The target is an MmcQ/YjbR family DNA-binding protein. Its site is made mostly of loops and strands, where aromatic side chains lie among lysines and polar groups.

Target sequence: MLAKYQWLEDEAKKLKGAKIVYKSEWQAWQFLVADKMFAYASKNNHSQDIITLKGDPATNRLMIEMYDCITEGYYANKVHWISIILDSPTPLDQTMVIDLLKKSYQLVLAKLPKKLQQQFIH

Starting design, an 80-residue minibinder: GSDEEILERIERLFRKAARSDDPQVFFRKLDALQKNPEMFEALARFVENNGKVLVIKDENGEFRFTARDVKRIRKQIEAQ

Predicted starting complex, target first:
Amino acid sequence: MLAKYQWLEDEAKKLKGAKIVYKSEWQAWQFLVADKMFAYASKNNHSQDIITLKGDPATNRLMIEMYDCITEGYYANKVHWISIILDSPTPLDQTMVIDLLKKSYQLVLAKLPKKLQQQFIH
Amino acid sequence: GSDEEILERIERLFRKAARSDDPQVFFRKLDALQKNPEMFEALARFVENNGKVLVIKDENGEFRFTARDVKRIRKQIEAQ
């Protein structure tokens, strides 16, 4: 699944301290910083390819309303997480997916203890 | 116990995940469900009975277990 979206994997790996780990139990790729998930790539219960990302609650609601390819987070807190259908007939622009991925990383990073955050800030 | 009691345990288990903003909590609970045949089969009986959806809700969000979710989980158990 993730190999079809090499552009997404490549951008995630540029994020300082980011690790991508496959979980065979859920056929999901976990995107981690300091052992905290900032994204995951999986299939949903309609066999669609999704990337699930953390975002600002107000922005999340707007994105879900604006784009057919964006839903509430699959198997995640639906206030803080959205899922983007990567193989949608009307897919989101790759640049926008990457921007949302970076925002998710920053939001998760900001919740780490401050000493730990310094390892990932320039 | 009864299927109702088992479903209440499932709801309690996943309510904590619904409150968390860390999806890893959800995956750990899902792994526990997957490894407990009594719990999984009770969920499957409830959901696969036509038209039923198990909804787990709190102030910060909700999860739904539909027949599609049960089918996916069963396939995952069989792949292990």
């Amino acid at each position: 699944m993730l190999a079809k979206y090499q552009w997404l994997e490549d951008e995630a790996k540029k994020l300082k301290g980011a690790k991508i780990v496959y979980k065979s139990e859920w056929q999901a790729w976990q995107f981690l910083v300091a052992d905290k998930m900032f994204a995951y790539a999986s299939k949903n219960n309609h066999s669609q390819d999704i990337i699930t990302l953390k975002g600002d609650p107000a922005t999340n609601r707007l994105m879900i309303e604006m784009y057919d390819c964006i839903t509430e987070g699959y198997y995640a807190n639906k206030v803080h997480w959205i899922s983007i259908i990567l193989d949608s007939p009307t897919p989101l622009d790759q640049t926008m997916v990457i921007d949302l991925l970076k925002k998710s990383y920053q939001l998760v990073l900001a919740k780490l203890p401050k000493k730990l955050q310094q390892q990932f800030i320039h | 116990g009864s299927d109702e009691e088992i479903l209440e345990r499932i709801e309690r288990l996943f309510r904590k995940a619904a409150r968390s903003d860390d999806p890893q909590v959800f995956f750990r609970k899902l792994d526990a469900l997957q490894k407990n045949p009594e719990m999984f089969e009770a969920l499957a009986r409830f959901v696969e009975n036509n038209g039923k959806v198990l909804v787990i809700k709190d102030e910060n969000g909700e999860f739904r277990f539909t027949a599609r979710d049960v089918k996916r989980i069963r396939k995952q158990i069989e792949a292990q």

Every structure and outcome described here is computed rather than measured. Each trial is compared with the parent, meaning the best design so far.

The first trial is F26L/Q34M/F63I/R72V. Binder F26 and F63 rest on target Y75, F63 also on A76, and Q34 on W26, while binder R72 hydrogen-bonds to Y74 and the backbone of W26 and K43. Incorporating the set is predicted to leave affinity about the same, and the parent stays. L26 and M34 keep their partners, I63 loses steady contact, and V72 lies against target N45. New contacts elsewhere, including binder D31 to target W26, may offset the losses.

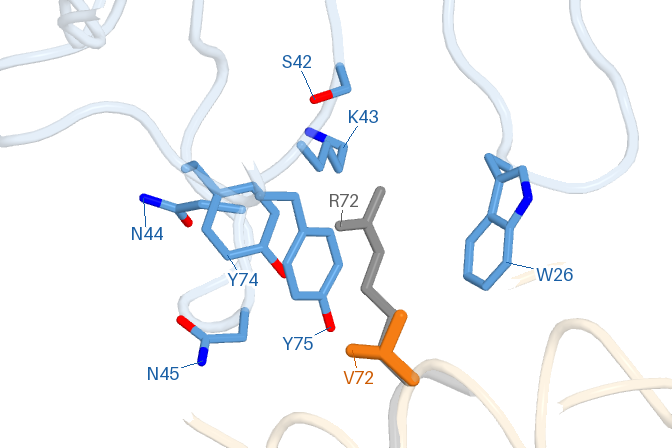
R72V near target W26, K43, N45 and Y74, with the old side chain gray, the new one orange and target residues blue. Each close-up shows one of several predicted models, with close polar atoms joined by dashes; the text follows the consensus of the predictions, so the two can differ.

Q24L replaces a glutamine in binder helix 2 that touches target M37 and hydrogen-bonds to the backbone of D35. Checked in silico, it looks like a downgrade. The variant cannot be placed reliably on the target. Leucine's side chain cannot form that hydrogen bond, which may matter in this parent.

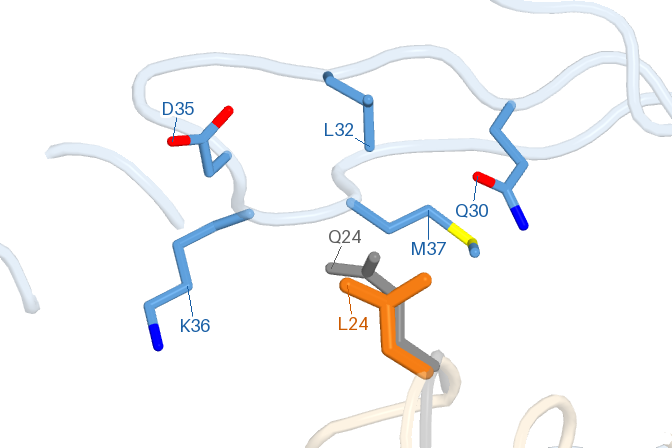
Q24L beside target D35, K36 and M37.

Q24D/L30F/F63L/D69P changes the same glutamine, along with binder L30 (on target W26 and Y75), F63 (on Y75 and A76) and D69 (hydrogen-bonded to N45, Y74 and Y75). Predicted binding strength seems far lower than for the parent, and no dependable pose emerges. Proline could disturb helix 4, but its effect is not isolated.

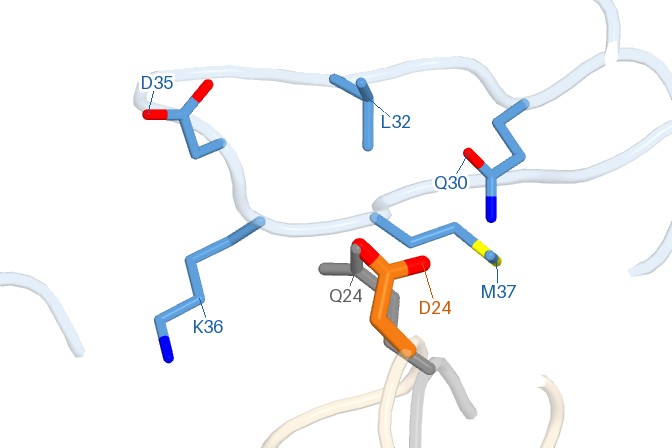
Q24D near target D35, K36 and M37, with the variant laid onto the parent's pose.

Q34K/D69S/Q76G alters binder Q34, which lies on target W26, the hydrogen-bonding D69, and Q76, which bonds to the backbone of target S24 and E25. Incorporating these replacements is expected to reduce affinity. The binding geometry is uncertain, so contacts cannot show which is responsible.

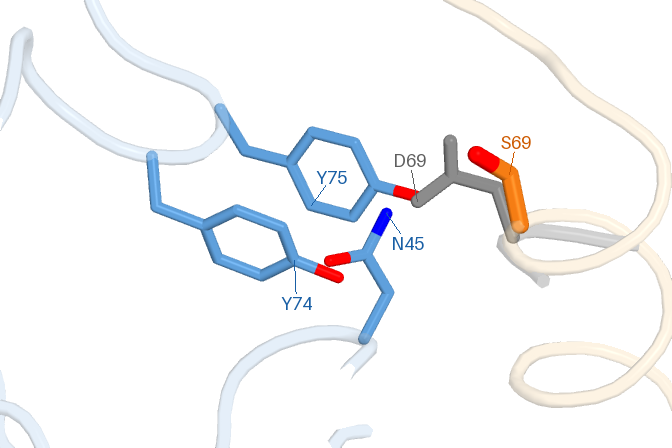
D69S near target N45, Y74 and Y75, with the variant laid onto the parent's pose.

F63Q/T66N/R68N spans binder strand 2 through helix 4. In the parent, F63 covers target Y75 and A76, T66 grazes N45, and R68 leans on N45 and H46. Checked in silico, this looks like a large upgrade, and it becomes the parent. Q63 still lies on target Y75 but also hydrogen-bonds to its backbone and to K78. Both asparagines sit against target N45 and bond to its backbone, and binder F65 settles onto Y75. Neutral amides probably suit the exposed backbone of these loops, though no single replacement can take the credit.

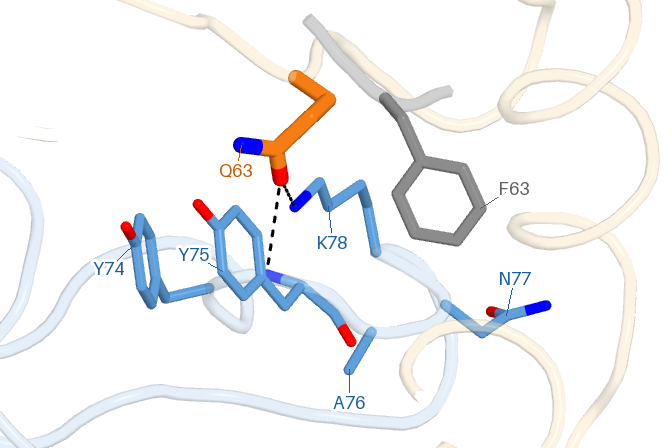
F63Q beside target Y75, A76 and K78.

D69T replaces the helix 4 aspartate that hydrogen-bonds to target N45, Y74 and Y75. Modelled binding strength seems level with the parent, which is retained. Threonine only brushes those residues, while binder E62 gains a backbone hydrogen bond to target E72. The aspartate's bonds appear dispensable with this small polar substitute.

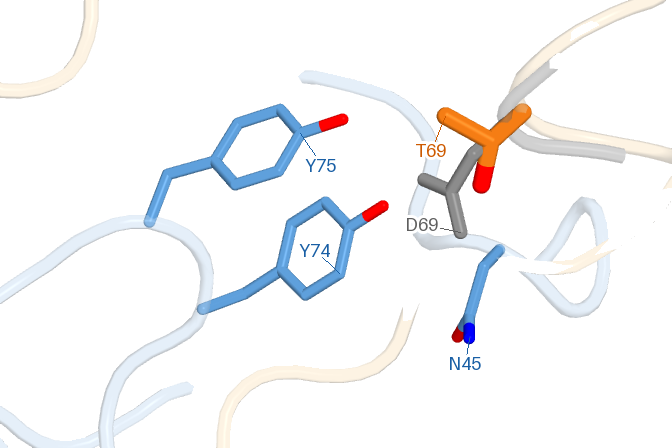
D69T facing target N45, Y74 and Y75.

Q63D puts a charge where the binder's glutamine bonds to target K78 and the Y75 backbone. Incorporating it is predicted to reduce affinity sharply. Aspartate keeps the Y75 contacts and forms a salt bridge with K78, yet binder A18, L30 and D69 lose interactions with target N77, Y75 and N45, respectively. The shorter side chain may satisfy its own partners by pulling the wider interface out of position.

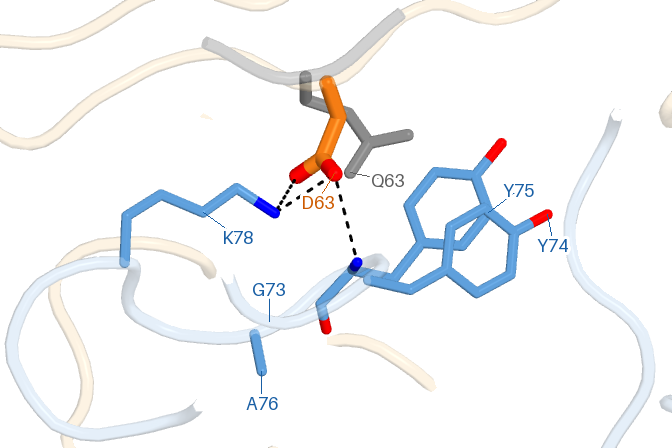
Q63D beside target Y75 and K78.

L30F enlarges a helix 2 leucine that rests on target Y75. Checked in silico, it looks like a wash and is not carried forward. Phenylalanine meets the same tyrosine, suggesting there is room for a ring but little to gain from it.

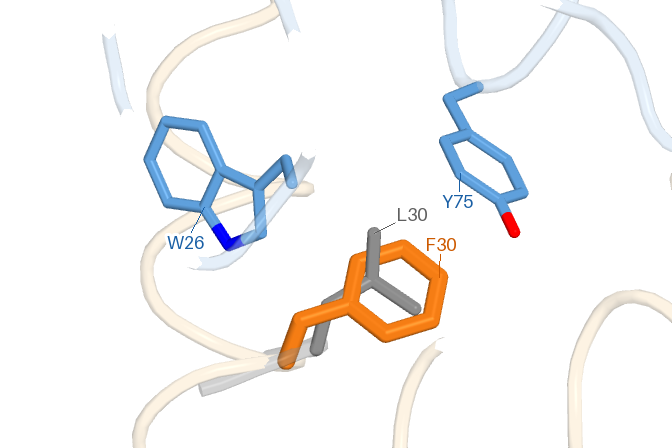
L30F near target W26 and Y75.

D21N neutralizes a binder loop residue that forms salt bridges with target K54 and K111 and a backbone hydrogen bond with W81. Computed binding strength seems lower than for the parent. Asparagine keeps the backbone bond and touches target H80, but the salt bridges disappear, as do the contacts of binder N66 with target N45. The lysines probably favor an acidic partner.

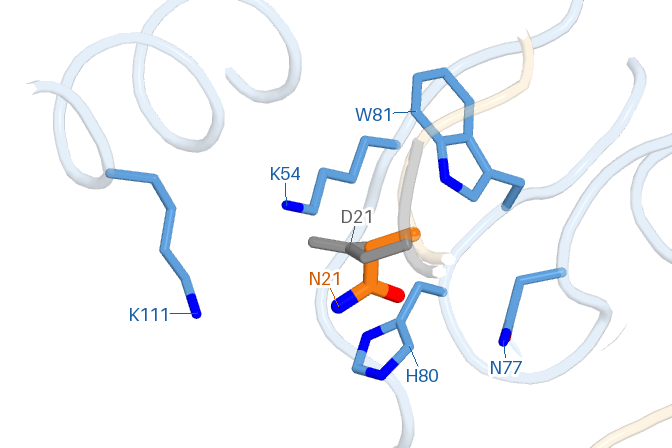
D21N among target K54, H80, W81 and K111.

A18M lengthens a helix 1 residue whose backbone hydrogen-bonds to target N77. Incorporating it is expected to boost affinity, and it joins the parent. Methionine preserves that bond and reaches target K78, although binder R19 loses its own bond to N77. The gain plausibly comes from laying a flexible, nonpolar side chain along the lysine's hydrocarbon stem.

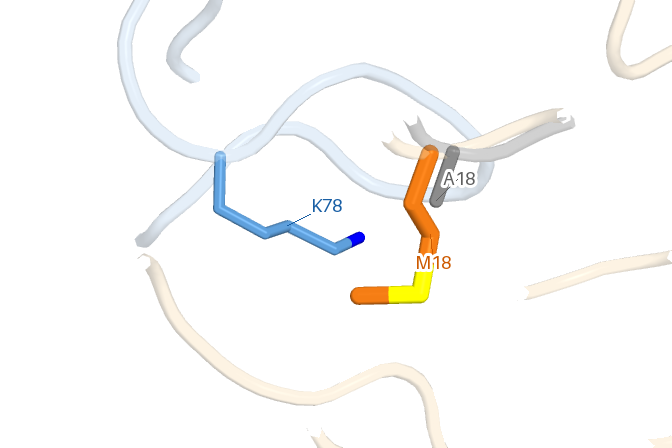
A18M beside target K78.

D69M returns to the binder aspartate bonded to target N45, Y74 and Y75. Checked in silico, it looks like a severe downgrade. Methionine scarcely reaches N45 and Y75, and binder D31 ends up near the like-charged target E25. Since threonine is tolerated, lost hydrogen bonds alone are an unlikely explanation; a long nonpolar chain may fit this polar spot poorly.

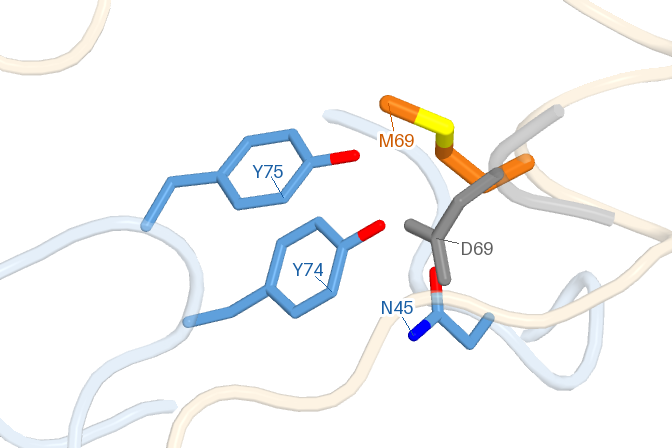
D69M facing target N45, Y74 and Y75.

D21E extends the binder acid paired with target K54 and K111. Predicted binding strength seems higher than for the parent, so this variant takes over. Glutamate retains the salt bridges and the backbone bond to W81, and adds packing and a hydrogen bond with target H80. Extra reach with the same charge is the likely benefit. Elsewhere, binder Q24 and Q76 give up their bonds to the backbone of target D35 and S24.

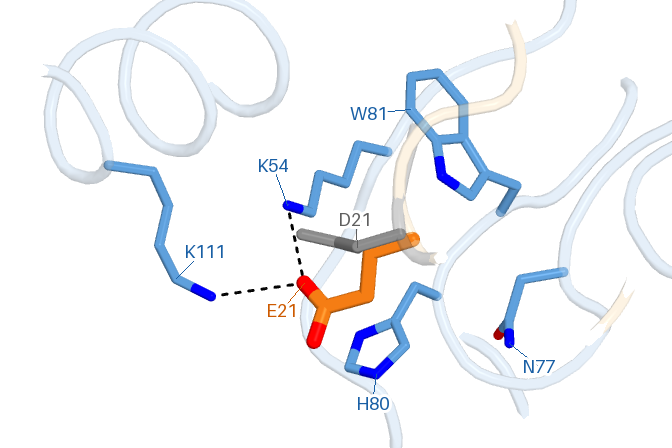
D21E among target K54, H80, W81 and K111.

R72Q shortens the helix 4 arginine, which now lies on target Q27 and hydrogen-bonds to Y74, Y75 and the K43 backbone. Incorporating it is predicted to reduce affinity. Glutamine only skims target E25, W26 and Q27. Losing the arginine's bonds probably costs something here, although the earlier set containing R72V suggests that other changes can compensate.

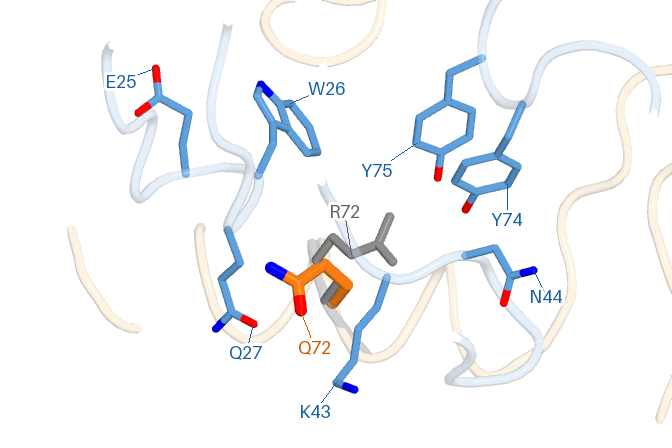
R72Q near target Q27, K43, Y74 and Y75.

In S20E/E62M/N68G/D69V, the outgoing S20 hardly meets target N77, E62 bonds through its backbone to target E72, and N68 and D69 both engage N45, with D69 also bonding to Y74 and Y75. Checked in silico, the set looks like a large downgrade. Contacts at binder positions 20 and 62 are unchanged, but G68 disengages and V69 keeps only packing against N45. Binder R72 also loses its bond to target K43. Thinning this polar network is a plausible cause, though the replacements are not separated.

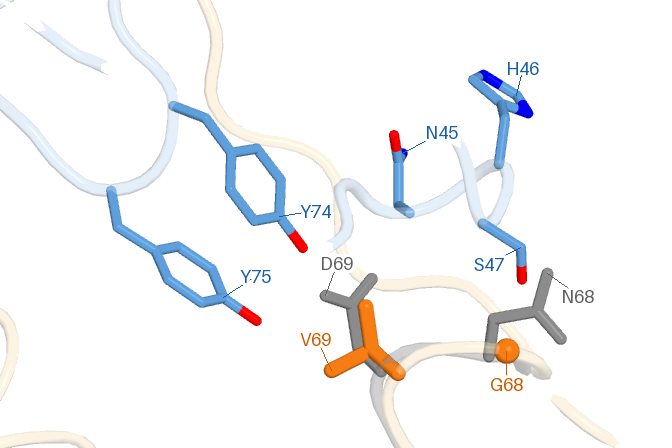
D69V and N68G near target N45, H46, Y74 and Y75.

F27R/F65Y/N66T/R72E involves binder F27, nestled among target W26, M37, Y40 and Y75, plus F65 on Y75, N66 on N45, and R72 with its bonds to K43, Y74 and Y75. Modelled binding strength seems far below the parent's, and the variant finds no trustworthy pose. Placing a charge in the aromatic patch and reversing another at binder position 72 could both contribute.

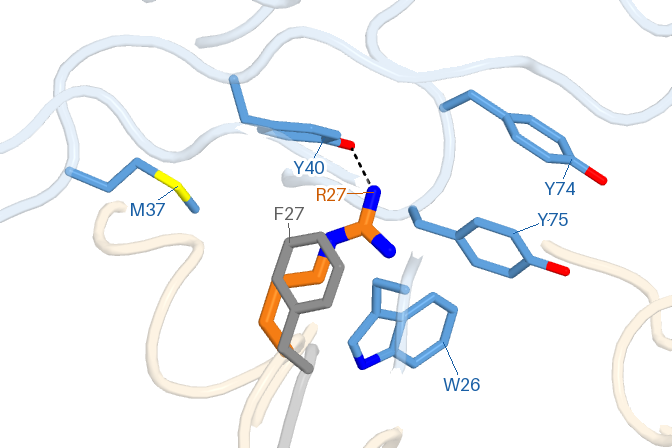
F27R among target W26, M37, Y40 and Y75.

D31S/Q34H/F65V/I73M combines binder D31, Q34 and I73, all in marginal contact with target W26, and F65, which rests on Y75. Incorporating the set is expected to reduce affinity. S31 gains a hydrogen bond to target E25, but H34, V65 and M73 make only glancing contacts, and binder F27 slips off Y75. Poorer coverage of that tyrosine may outweigh the new bond.

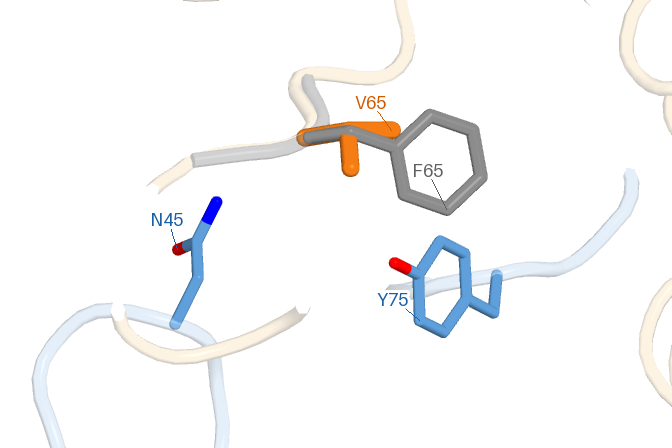
F65V near target N45 and Y75.

Q24L/R72Q/I73L replaces binder Q24, now simply lying on target M37, the hydrogen-bonding R72, and I73 at the fringe of target W26. Checked in silico, it looks like a major downgrade. L24 stays on M37, Q72 just grazes target Q27, and L73 has no lasting contact. The direction agrees with R72Q alone, but the contacts do not explain the larger drop.

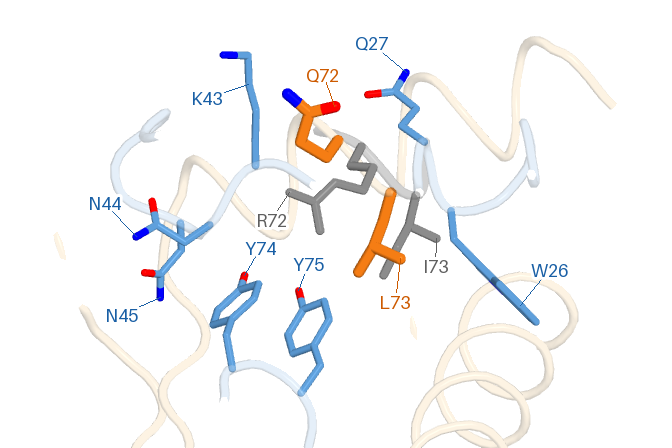
R72Q and I73L near target W26, Q27, K43 and Y74.

Q24L/N60M/I73L/Q76G changes binder Q24 on target M37, loop residue N60 on target V79, I73 near W26, and Q76 on E25. Predicted binding strength seems higher than for the parent, and the set is carried forward. L24 and M60 keep their partners, while L73 and G76 touch the target only lightly. Binder Q34 gains hydrogen bonds to target W26 and the E25 backbone. Nonpolar side chains may suit M37 and V79, but none of these replacements is isolated. Q24L alone is unfavorable in the starting design; it may cost less here because the parent already lacks the bond to target D35.

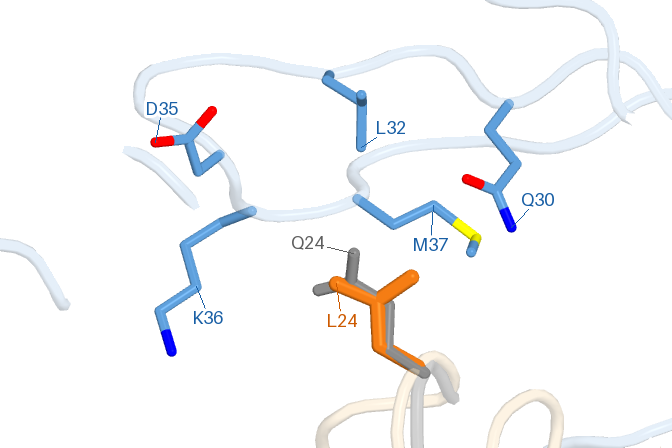
Q24L beside target D35, K36 and M37.

That variant is the best design overall, with predicted binding far better than the start and a confidently modelled interface. It carries A18M/D21E/Q24L/N60M/F63Q/T66N/R68N/I73L/Q76G.

Final sequence: GSDEEILERIERLFRKAMRSEDPLVFFRKLDALQKNPEMFEALARFVENNGKVLVIKDEMGEQRFNANDVKRLRKGIEAQ

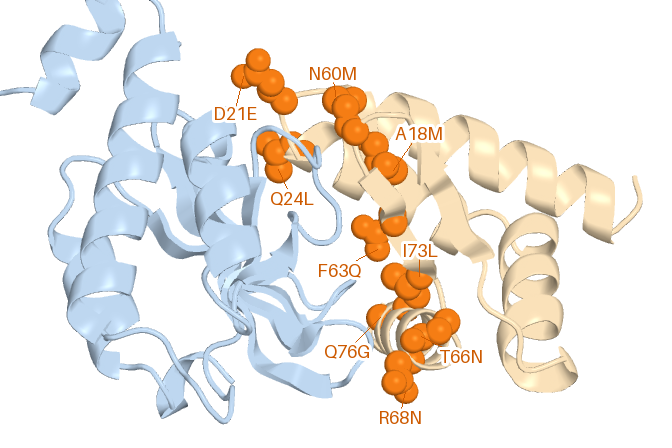
The final complex, with the target pale blue, the binder pale orange and side chains that differ from the start as orange spheres.

The predictions favor a nonpolar center with well-matched polar contacts around it. Binder P23, F26, F27, L30 and F65 cover the target surface formed by W26, M37, Y40, Y75 and W81, and position 30 accepts leucine or phenylalanine. At binder position 21 they favor an acid, preferably glutamate, which in the final model reaches target K54 and H80, while binder D22 pairs with K36. Methionine at position 18 suits target K78. Glutamine at 63 and asparagines at 66 and 68 are favored as a group for bonding to the backbone of target Y75 and N45. Binder position 69 does best with aspartate or threonine, and 72 with arginine rather than glutamine.

The single replacements to avoid, by these predictions, are asparagine at 21, aspartate at 63, methionine at 69 and glutamine at 72, while leucine at 24 depends on its context. Sets that put a charge at 27 or shrink 65 also fare poorly, though the blame there is less certain. A new salt bridge or hydrogen bond is no guarantee of better predicted binding when the surrounding contacts are lost.